A lone tryptophan sits near the start of the target chain, a histidine kinase from Candidatus Thioglobus (the sequence may cover just one domain). It lies in a largely helical site that mixes greasy and charged side chains, and an 80-residue minibinder meets that site with two helices of its own.

The target: MLTHQWKQPLAALMLKTGTVRDKIQMLDIEDKDQKFLTKNLEGVESILNDQNHLIQDFRDFFHPNKEGTLFNLARAVKSSIEVLDGLFVKSDIKLDIGIDEKIEIIGIERDLRHVIINILKNAVDQINDKEVENPTITLTAIKKGCCTEIDIEDNAGGIDKDIIKTIFEPYVSTKQLNGTGLGLYISKRITQESFKGDISVENTKNGAKFCIVLLGNGEMEKSCSQNNLTIK

The starting binder: SKKAERAIEALEEELEKELEKLEKAVDKLEKKEDKKDSEDLKKEIIENLTFVTALAEALSQMNQPLFFEFMEEAEEEEEQ

Here is the predicted structure of the unmutated complex.
Amino acid sequence: MLTHQWKQPLAALMLKTGTVRDKIQMLDIEDKDQKFLTKNLEGVESILNDQNHLIQDFRDFFHPNKEGTLFNLARAVKSSIEVLDGLFVKSDIKLDIGIDEKIEIIGIERDLRHVIINILKNAVDQINDKEVENPTITLTAIKKGCCTEIDIEDNAGGIDKDIIKTIFEPYVSTKQLNGTGLGLYISKRITQESFKGDISVENTKNGAKFCIVLLGNGEMEKSCSQNNLTIK
Amino acid sequence: SKKAERAIEALEEELEKELEKLEKAVDKLEKKEDKKDSEDLKKEIIENLTFVTALAEALSQMNQPLFFEFMEEAEEEEEQ
Repeated sequence: MLTHQWKQPLAALMLKTGTVRDKIQMLDIEDKDQKFLTKNLEGVESILNDQNHLIQDFRDFFHPNKEGTLFNLARAVKSSIEVLDGLFVKSDIKLDIGIDEKIEIIGIERDLRHVIINILKNAVDQINDKEVENPTITLTAIKKGCCTEIDIEDNAGGIDKDIIKTIFEPYVSTKQLNGTGLGLYISKRITQESFKGDISVENTKNGAKFCIVLLGNGEMEKSCSQNNLTIK
Repeated sequence: SKKAERAIEALEEELEKELEKLEKAVDKLEKKEDKKDSEDLKKEIIENLTFVTALAEALSQMNQPLFFEFMEEAEEEEEQ
């Protein structure tokens, strides 16, 4: 089935593409020709890289991690940020974090980290595409009754009003937001299935704010009214 | 869907083959043994890169519908 299709041929293709690009960069040819060839090969690399990320998201989502554990939210967030640390530094992004260090979550930590990384990477991509001055990403997390709410806000100008209502549907994207159009769909599915929560988004004055709601914060899962948050 | 999987495998094989052709053309251009051949090799490289790009785009387009189909199947199983 899909795992048969995705036996990692893309890794070999990406390696070969990079090898060819490196060789082109070493050619003694006119600068215009070298830039043209290099730019086109970078386009091919981008396409293959997006497909490789899609396959990794697929593999991670559909491999059964059947038992959740109790984990600290602040640690999960710090781990997610560390994965992207080079991107934040390269883009000179100010990262403001306000997390209640006592929040604990029952679930699969890797699944939550995947969701957070995807949203943060979308914010980084929007900041870079729009060349935002004084780029800032703010991440806050608080308990609200029996739920935990994680807000991730950027100052990259927000999401087009024509697509914001459907941005979590499959294949909805712009050139720099949500890549192939599947990342936010997968993130919403993970949040709903692994954490009995949801993801939403709204535009703010300066950017977009994604809200991740996790039901059952370790201490109160039995007392939460899950029918009001997850059942439709 | 086996036909879609076989088509994707064929695209991956063709893309690998075309990347090897591109690499060899680049290696020939690096040697610069003939100035007229250098211009012909640059044209060959540009044409081959255009084809490589089209193959990569086709691969991306075939993977997207398959992923969507798989997500729909997962939703149906979850409801049970």

All structures and outcomes here are computed by a prediction model, not measured, and real binding may differ. Every edit is in the binder, and each mutant is built on and compared with the current lead, at first the starting design.

## Mutant 1

What comes of L19A + E57D + P65A + E73M?

Prediction: The set is expected to reduce affinity. Binder Leu19, on the first helix, rests against target Lys16, while the shorter alanine only grazes that area. Ala65 gains a backbone hydrogen bond to target Tyr171, but binder Phe68 loses one. Positions 57 and 73 stay marginal, so thinner packing at 19 is a plausible cause.

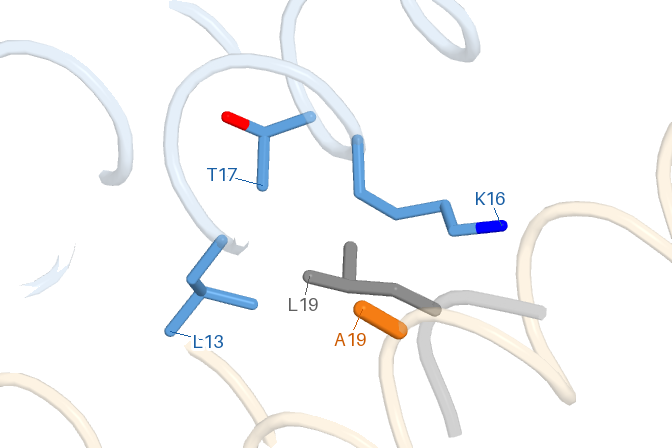
L19A beside target Leu13, Lys16 and Thr17, with the old side chain gray, the new one orange and target residues blue. Here and below, any dashes link polar atoms that lie close in one sampled model; the text counts only contacts that most of the models share.

## Mutant 2

How does E12V + V52F + L66Y + E75Y compare?

Prediction: Affinity is expected to stay about level, and the lead is unchanged. The bulkier Phe52 adds target Leu41 to its contact with Val44, but Val12 eases off target Pro9 and Leu13, and Tyr66 leaves target Leu2. Tyr75 trades a salt bridge with target Arg189 and a hydrogen bond to Tyr185 for packing on Phe62. Gains and losses may cancel.

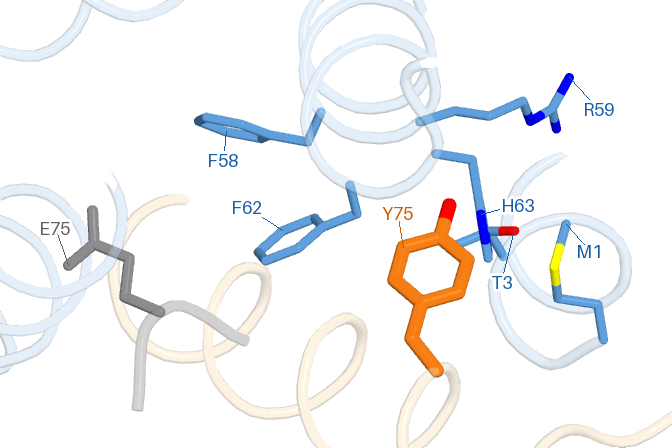
E75Y near target Phe58, Arg59 and Phe62, with the old binder laid onto the new pose.

## Mutant 3

Does S38K + F67M + F68H shift the balance?

Prediction: Binding is predicted to be much the same, so the edits are set aside. On the second helix, Met67 keeps the phenylalanine's hydrophobic contacts with target Leu54 and Phe58, though not Leu182 and Ile186. His68 lets go of target Pro170 and Tyr171, and Lys38 hardly reaches the target. The lost contacts appear dispensable here.

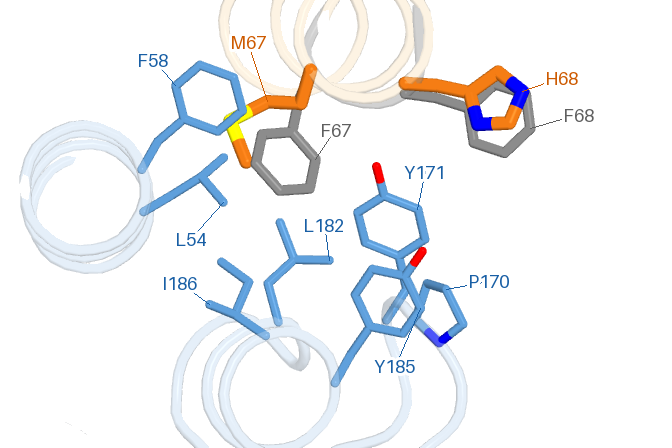
F67M and F68H among target Leu54, Phe58, Pro170 and Tyr171.

## Mutant 4

What happens with I8S + L15R + F70H?

Prediction: This mutant is far less likely to bind, by the model, which cannot place it with confidence. In the lead, binder Ile8 touches target Gln5, Leu15 meets target Leu13, and Phe70 lies against target Leu2 and Phe58. All three become more polar at once, so blame cannot be assigned, though a charged arginine is an awkward partner for a leucine.

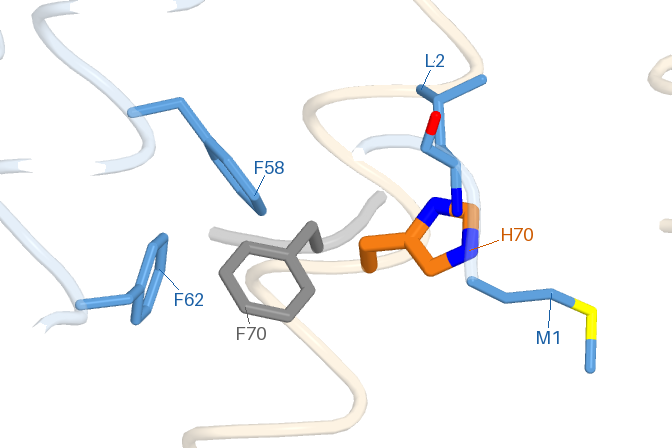
F70H with target Met1, Leu2, Phe58 and Phe62.

## Mutant 5

Where does L59V + F67W + A74S land?

Prediction: It is expected to be a weaker binder. Trp67 reaches target Trp6 and Ile55 while losing Ile186, Val59 gives up already faint contacts, and Ser74 stays against target Phe62. Binder Glu75 also loses its hydrogen bond to target Tyr185. The larger ring may sit less comfortably, despite its new neighbors.

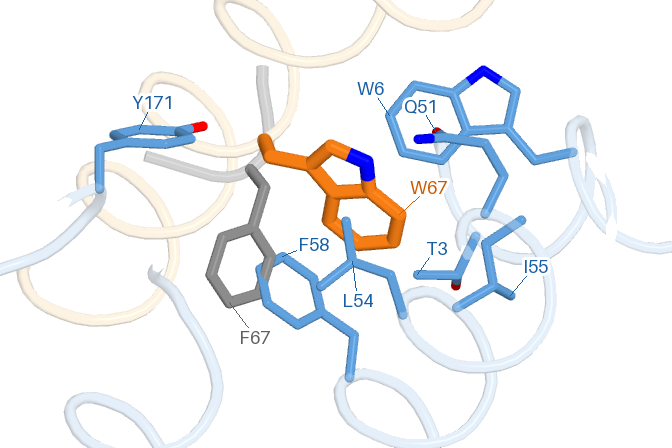
F67W among target Trp6, Leu54, Ile55 and Phe58.

## Mutant 6

What does the model make of L15I + K32H + L49Y + F70Y?

Prediction: The combination is predicted to diminish binding sharply, leaving no reliable pose. Binder Leu49 normally nestles among target Leu37, Asn40 and Leu41, where tyrosine could be too bulky. Isoleucine reshapes the contact with target Leu13, and Tyr70 adds a hydroxyl to a ring that faced target Leu2 and Phe58. Lys32, in the binder's loop, had no lasting contact to lose.

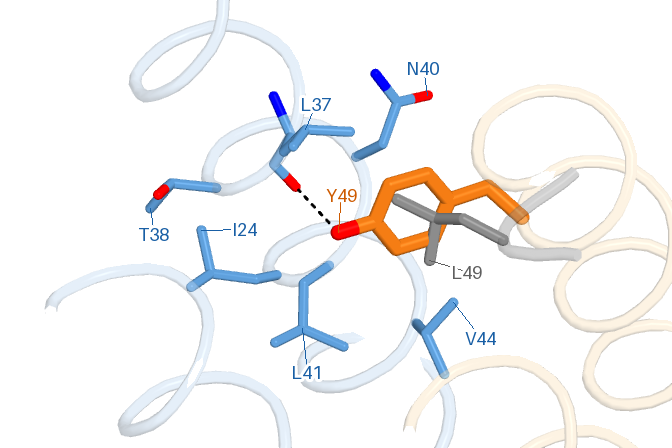
L49Y with target Leu37, Asn40, Leu41 and Val44.

## Mutant 7

How does L22I + F67Y + E73R fare?

Prediction: Reduced affinity is expected. Ile22 only brushes target Val20, which the leucine packed against, and Arg73 stays clear of the target, as the glutamate did. Tyr67 keeps the phenylalanine's partners and adds target Trp6. Its hydroxyl may be costly in such greasy surroundings, or the looser fit at 22 may matter more.

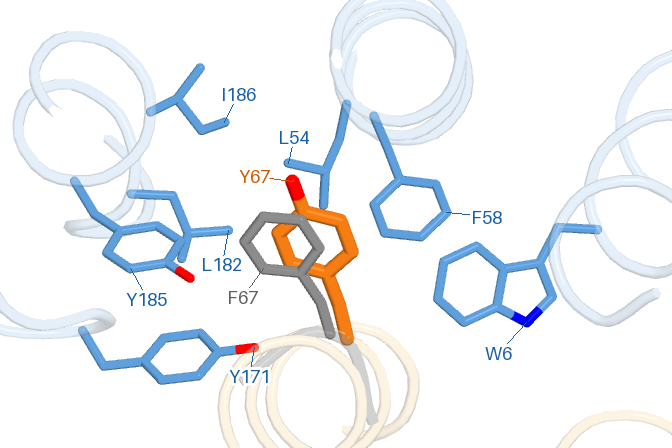
F67Y among target Trp6, Leu54, Phe58, Leu182 and Ile186.

## Mutant 8

What follows from E5L + L15R + E75R?

Prediction: This is expected to be a much weaker binder, with no dependable pose. Leu5 replaces a glutamate touching target Met1, and Arg75 puts a positive charge where glutamate paired with target Arg189, inviting repulsion. Binder Leu15 has now been replaced in three severe setbacks. That suggests its hydrophobic fit with target Leu13 matters, although it never changes alone.

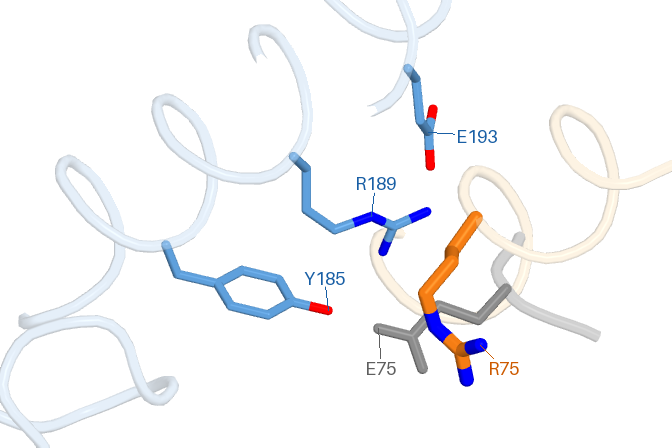
E75R near target Tyr185, Arg189 and Glu193, with the mutant laid onto the earlier design's pose.

## Mutant 9

And L19Q + D27Q + L29V + N63S?

Prediction: The model rates binding as far less likely and settles on no trustworthy pose. Gln27 cannot keep the aspartate's salt bridge with target Lys23, and Gln19 replaces a greasy contact on target Lys16 with a polar group. Val29 shortens a side chain that touched target Leu27, while Ser63 may not reach target Gln5 and Gln51, the asparagine's hydrogen-bond partners. Any of these could contribute.

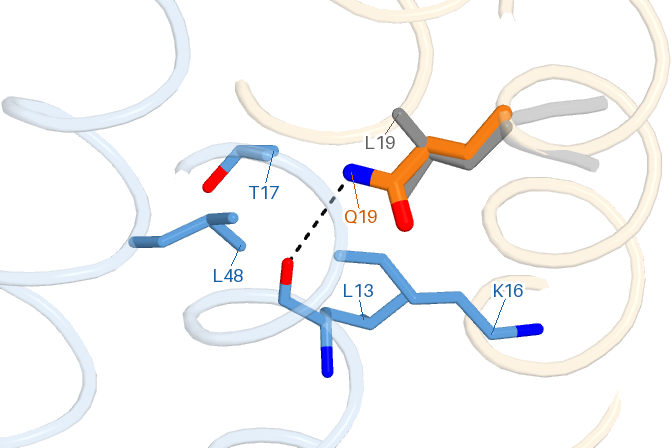
L19Q with target Leu13, Lys16, Thr17 and Leu48.

## Mutant 10

What is the effect of T53V + P65E + F70H + A74H?

Prediction: Together they are predicted to boost binding, and all four enter the current lead. Binder Ala74, late in the second helix, touched only target Phe62. Histidine there also packs on target Phe61 and hydrogen-bonds to Glu193, suiting a spot where aromatic and acidic residues meet.

His70 keeps target Phe58 and swaps Leu2 for Phe62, so this edit, also in mutant 4, can be accommodated. Positions 53 and 65 remain peripheral. The histidines look the likeliest contributors, but neither is isolated.

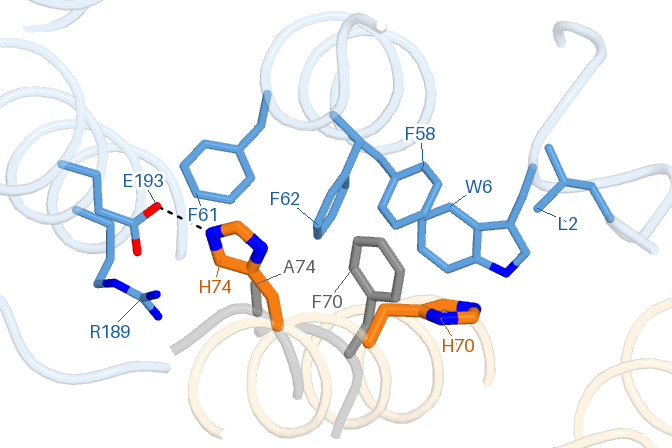
F70H and A74H near target Phe58, Phe61, Phe62 and Glu193.

## Mutant 11

What does L49M + V53T + E75Q do?

Prediction: Expected affinity hardly moves, and the current lead stays. Flexible Met49 preserves the leucine's packing on target Leu37, Asn40 and Leu41, and the restored Thr53 hydrogen-bonds to target Asn40. Neutral Gln75 drops the salt bridge with target Arg189, which is apparently either minor or compensated.

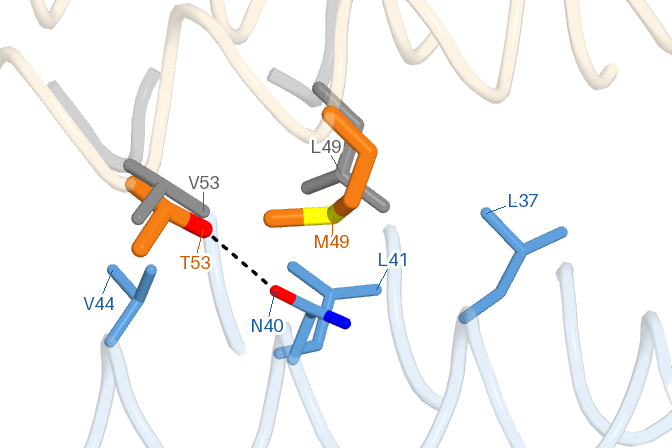
L49M and V53T facing target Leu37, Asn40, Leu41 and Val44.

## Mutant 12

How does I46Y + N63I + F68H turn out?

Prediction: The trio is expected to enhance affinity and is carried forward. Binder Ile46 packed only on target Phe36. Tyrosine extends that to target Leu37 and Asp33, with a hydrogen bond to the aspartate. Binder Asn63 by now barely meets the target, whereas isoleucine lays a hydrophobic surface against target Trp6 and Gln51.

His68 holds target Pro170 and Tyr171 but gives up the phenylalanine's contacts with Leu182 and Tyr185. The gain probably comes from 46, 63 or both.

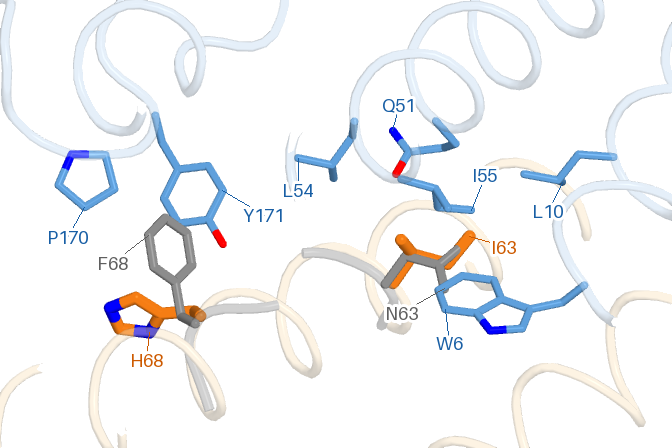
N63I and F68H with target Trp6, Gln51, Pro170 and Tyr171.

## Mutant 13

Does E23W + S60P + I63M + E75A make a difference?

Prediction: It is about as likely to bind as the current lead, by the model, and is not kept. Trp23 exchanges salt bridges to target Lys16 and Lys23 for packing on Thr19, Val20 and Lys23. Binder Glu16 and Glu30 take up those lysines, perhaps compensating. Pro60 loses the serine's hydrogen bond to target Gln51 but touches Ile47, Met63 stays on target Trp6, and Ala75 abandons target Arg189.

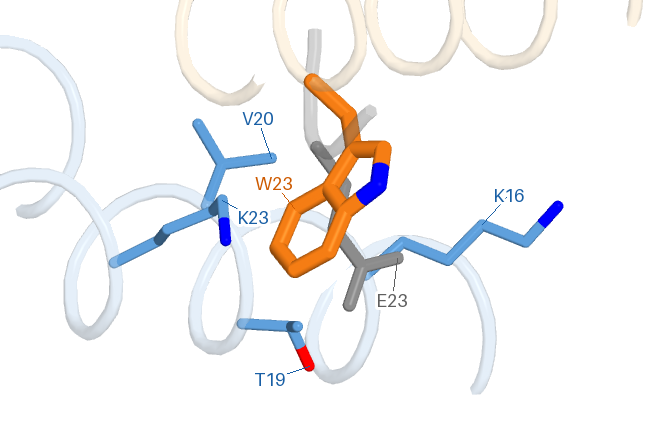
E23W beside target Lys16, Thr19, Val20 and Lys23.

## Mutant 14

What about V26L + A56R + F67Y + H74R?

Prediction: A large drop in affinity is expected, and the pose becomes uncertain. Binder Ala56 sits against target Val44 and Ile47, an unpromising place for a long, charged arginine. Leu26 adds bulk where valine fitted target Lys23, Ile24 and Leu27. Tyr67 again brings a hydroxyl toward target Leu54 and Phe58, and Arg74 replaces the ring on target Phe61 and Phe62. Crowding is plausible but unproven.

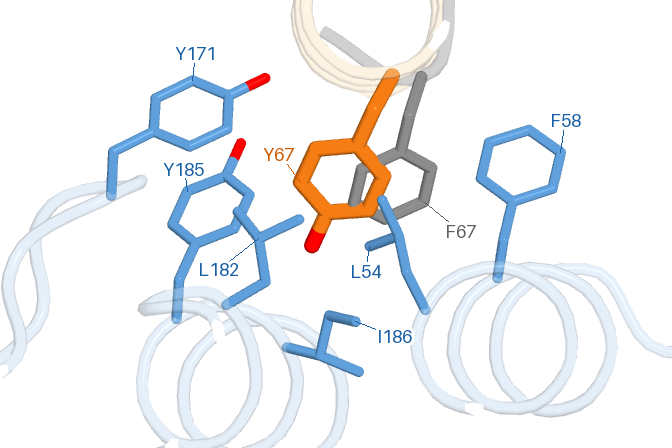
F67Y near target Leu54, Phe58 and Tyr171, with the mutant laid onto the earlier design's pose.

## Mutant 15

Where does D27E + Y46W + I63L + E75I leave things?

Prediction: These edits are predicted to diminish binding. Trp46 retains target Phe36 but loses Leu37 and the hydrogen bond to Asp33. Ile75 moves from target Arg189 to Pro170, and binder His74 loses its bond to target Glu193. Since Glu27 still pairs with target Lys23 and Leu63 still meets target Trp6, the missing hydrogen bonds are reasonable suspects.

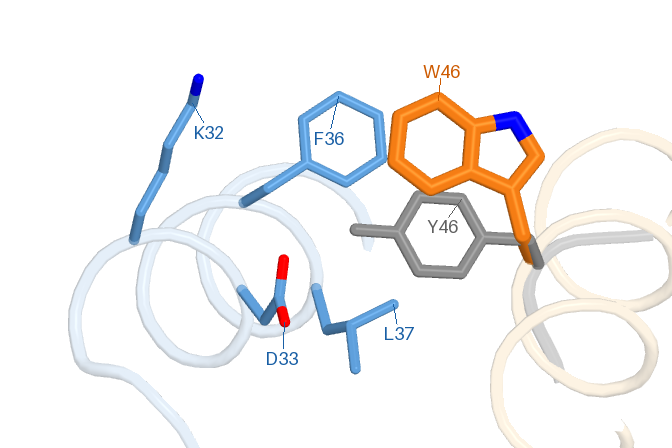
Y46W with target Lys32, Asp33, Phe36 and Leu37.

## What the target wants

The best design is mutant 12, carrying I46Y + T53V + N63I + P65E + F68H + F70H + A74H. It is expected to be a far stronger binder than the start, with a confidently modelled interface.

Its sequence: SKKAERAIEALEEELEKELEKLEKAVDKLEKKEDKKDSEDLKKEIYENLTFVVALAEALSQMIQELFHEHMEEHEEEEEQ

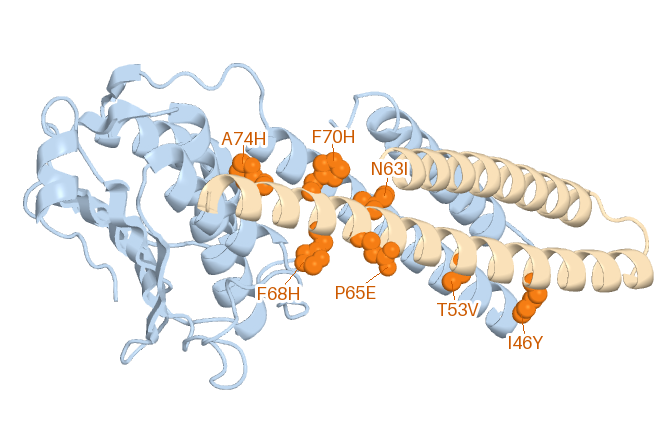
The whole final complex, with the target pale blue, the binder pale orange and side chains that differ from the start as orange spheres.

Because edits always come in groups, these preferences are inferences. On the binder's first helix, the predictions favor leucines at 15, 19 and 22, along target Leu13, Lys16 and Val20, with Val26 beside them and acidic residues near target Lys23.

On the second helix, they favor tyrosine at 46 for target Asp33 and Phe36, leucine or methionine at 49, a small residue at 56, and a hydrophobic side chain at 63 against target Trp6. Phenylalanine or methionine suits 67, facing target Leu54 and Phe58. Histidines at 70 and 74 suit the target's phenylalanine cluster, with His74 also reaching target Glu193. The salt bridge from binder position 75 looks optional.

The predictions weigh against replacing the binder's Leu15 or Leu19, against tyrosine at 49, tryptophan at 46 and either ring at 67, and against arginine at 56, 74 or 75.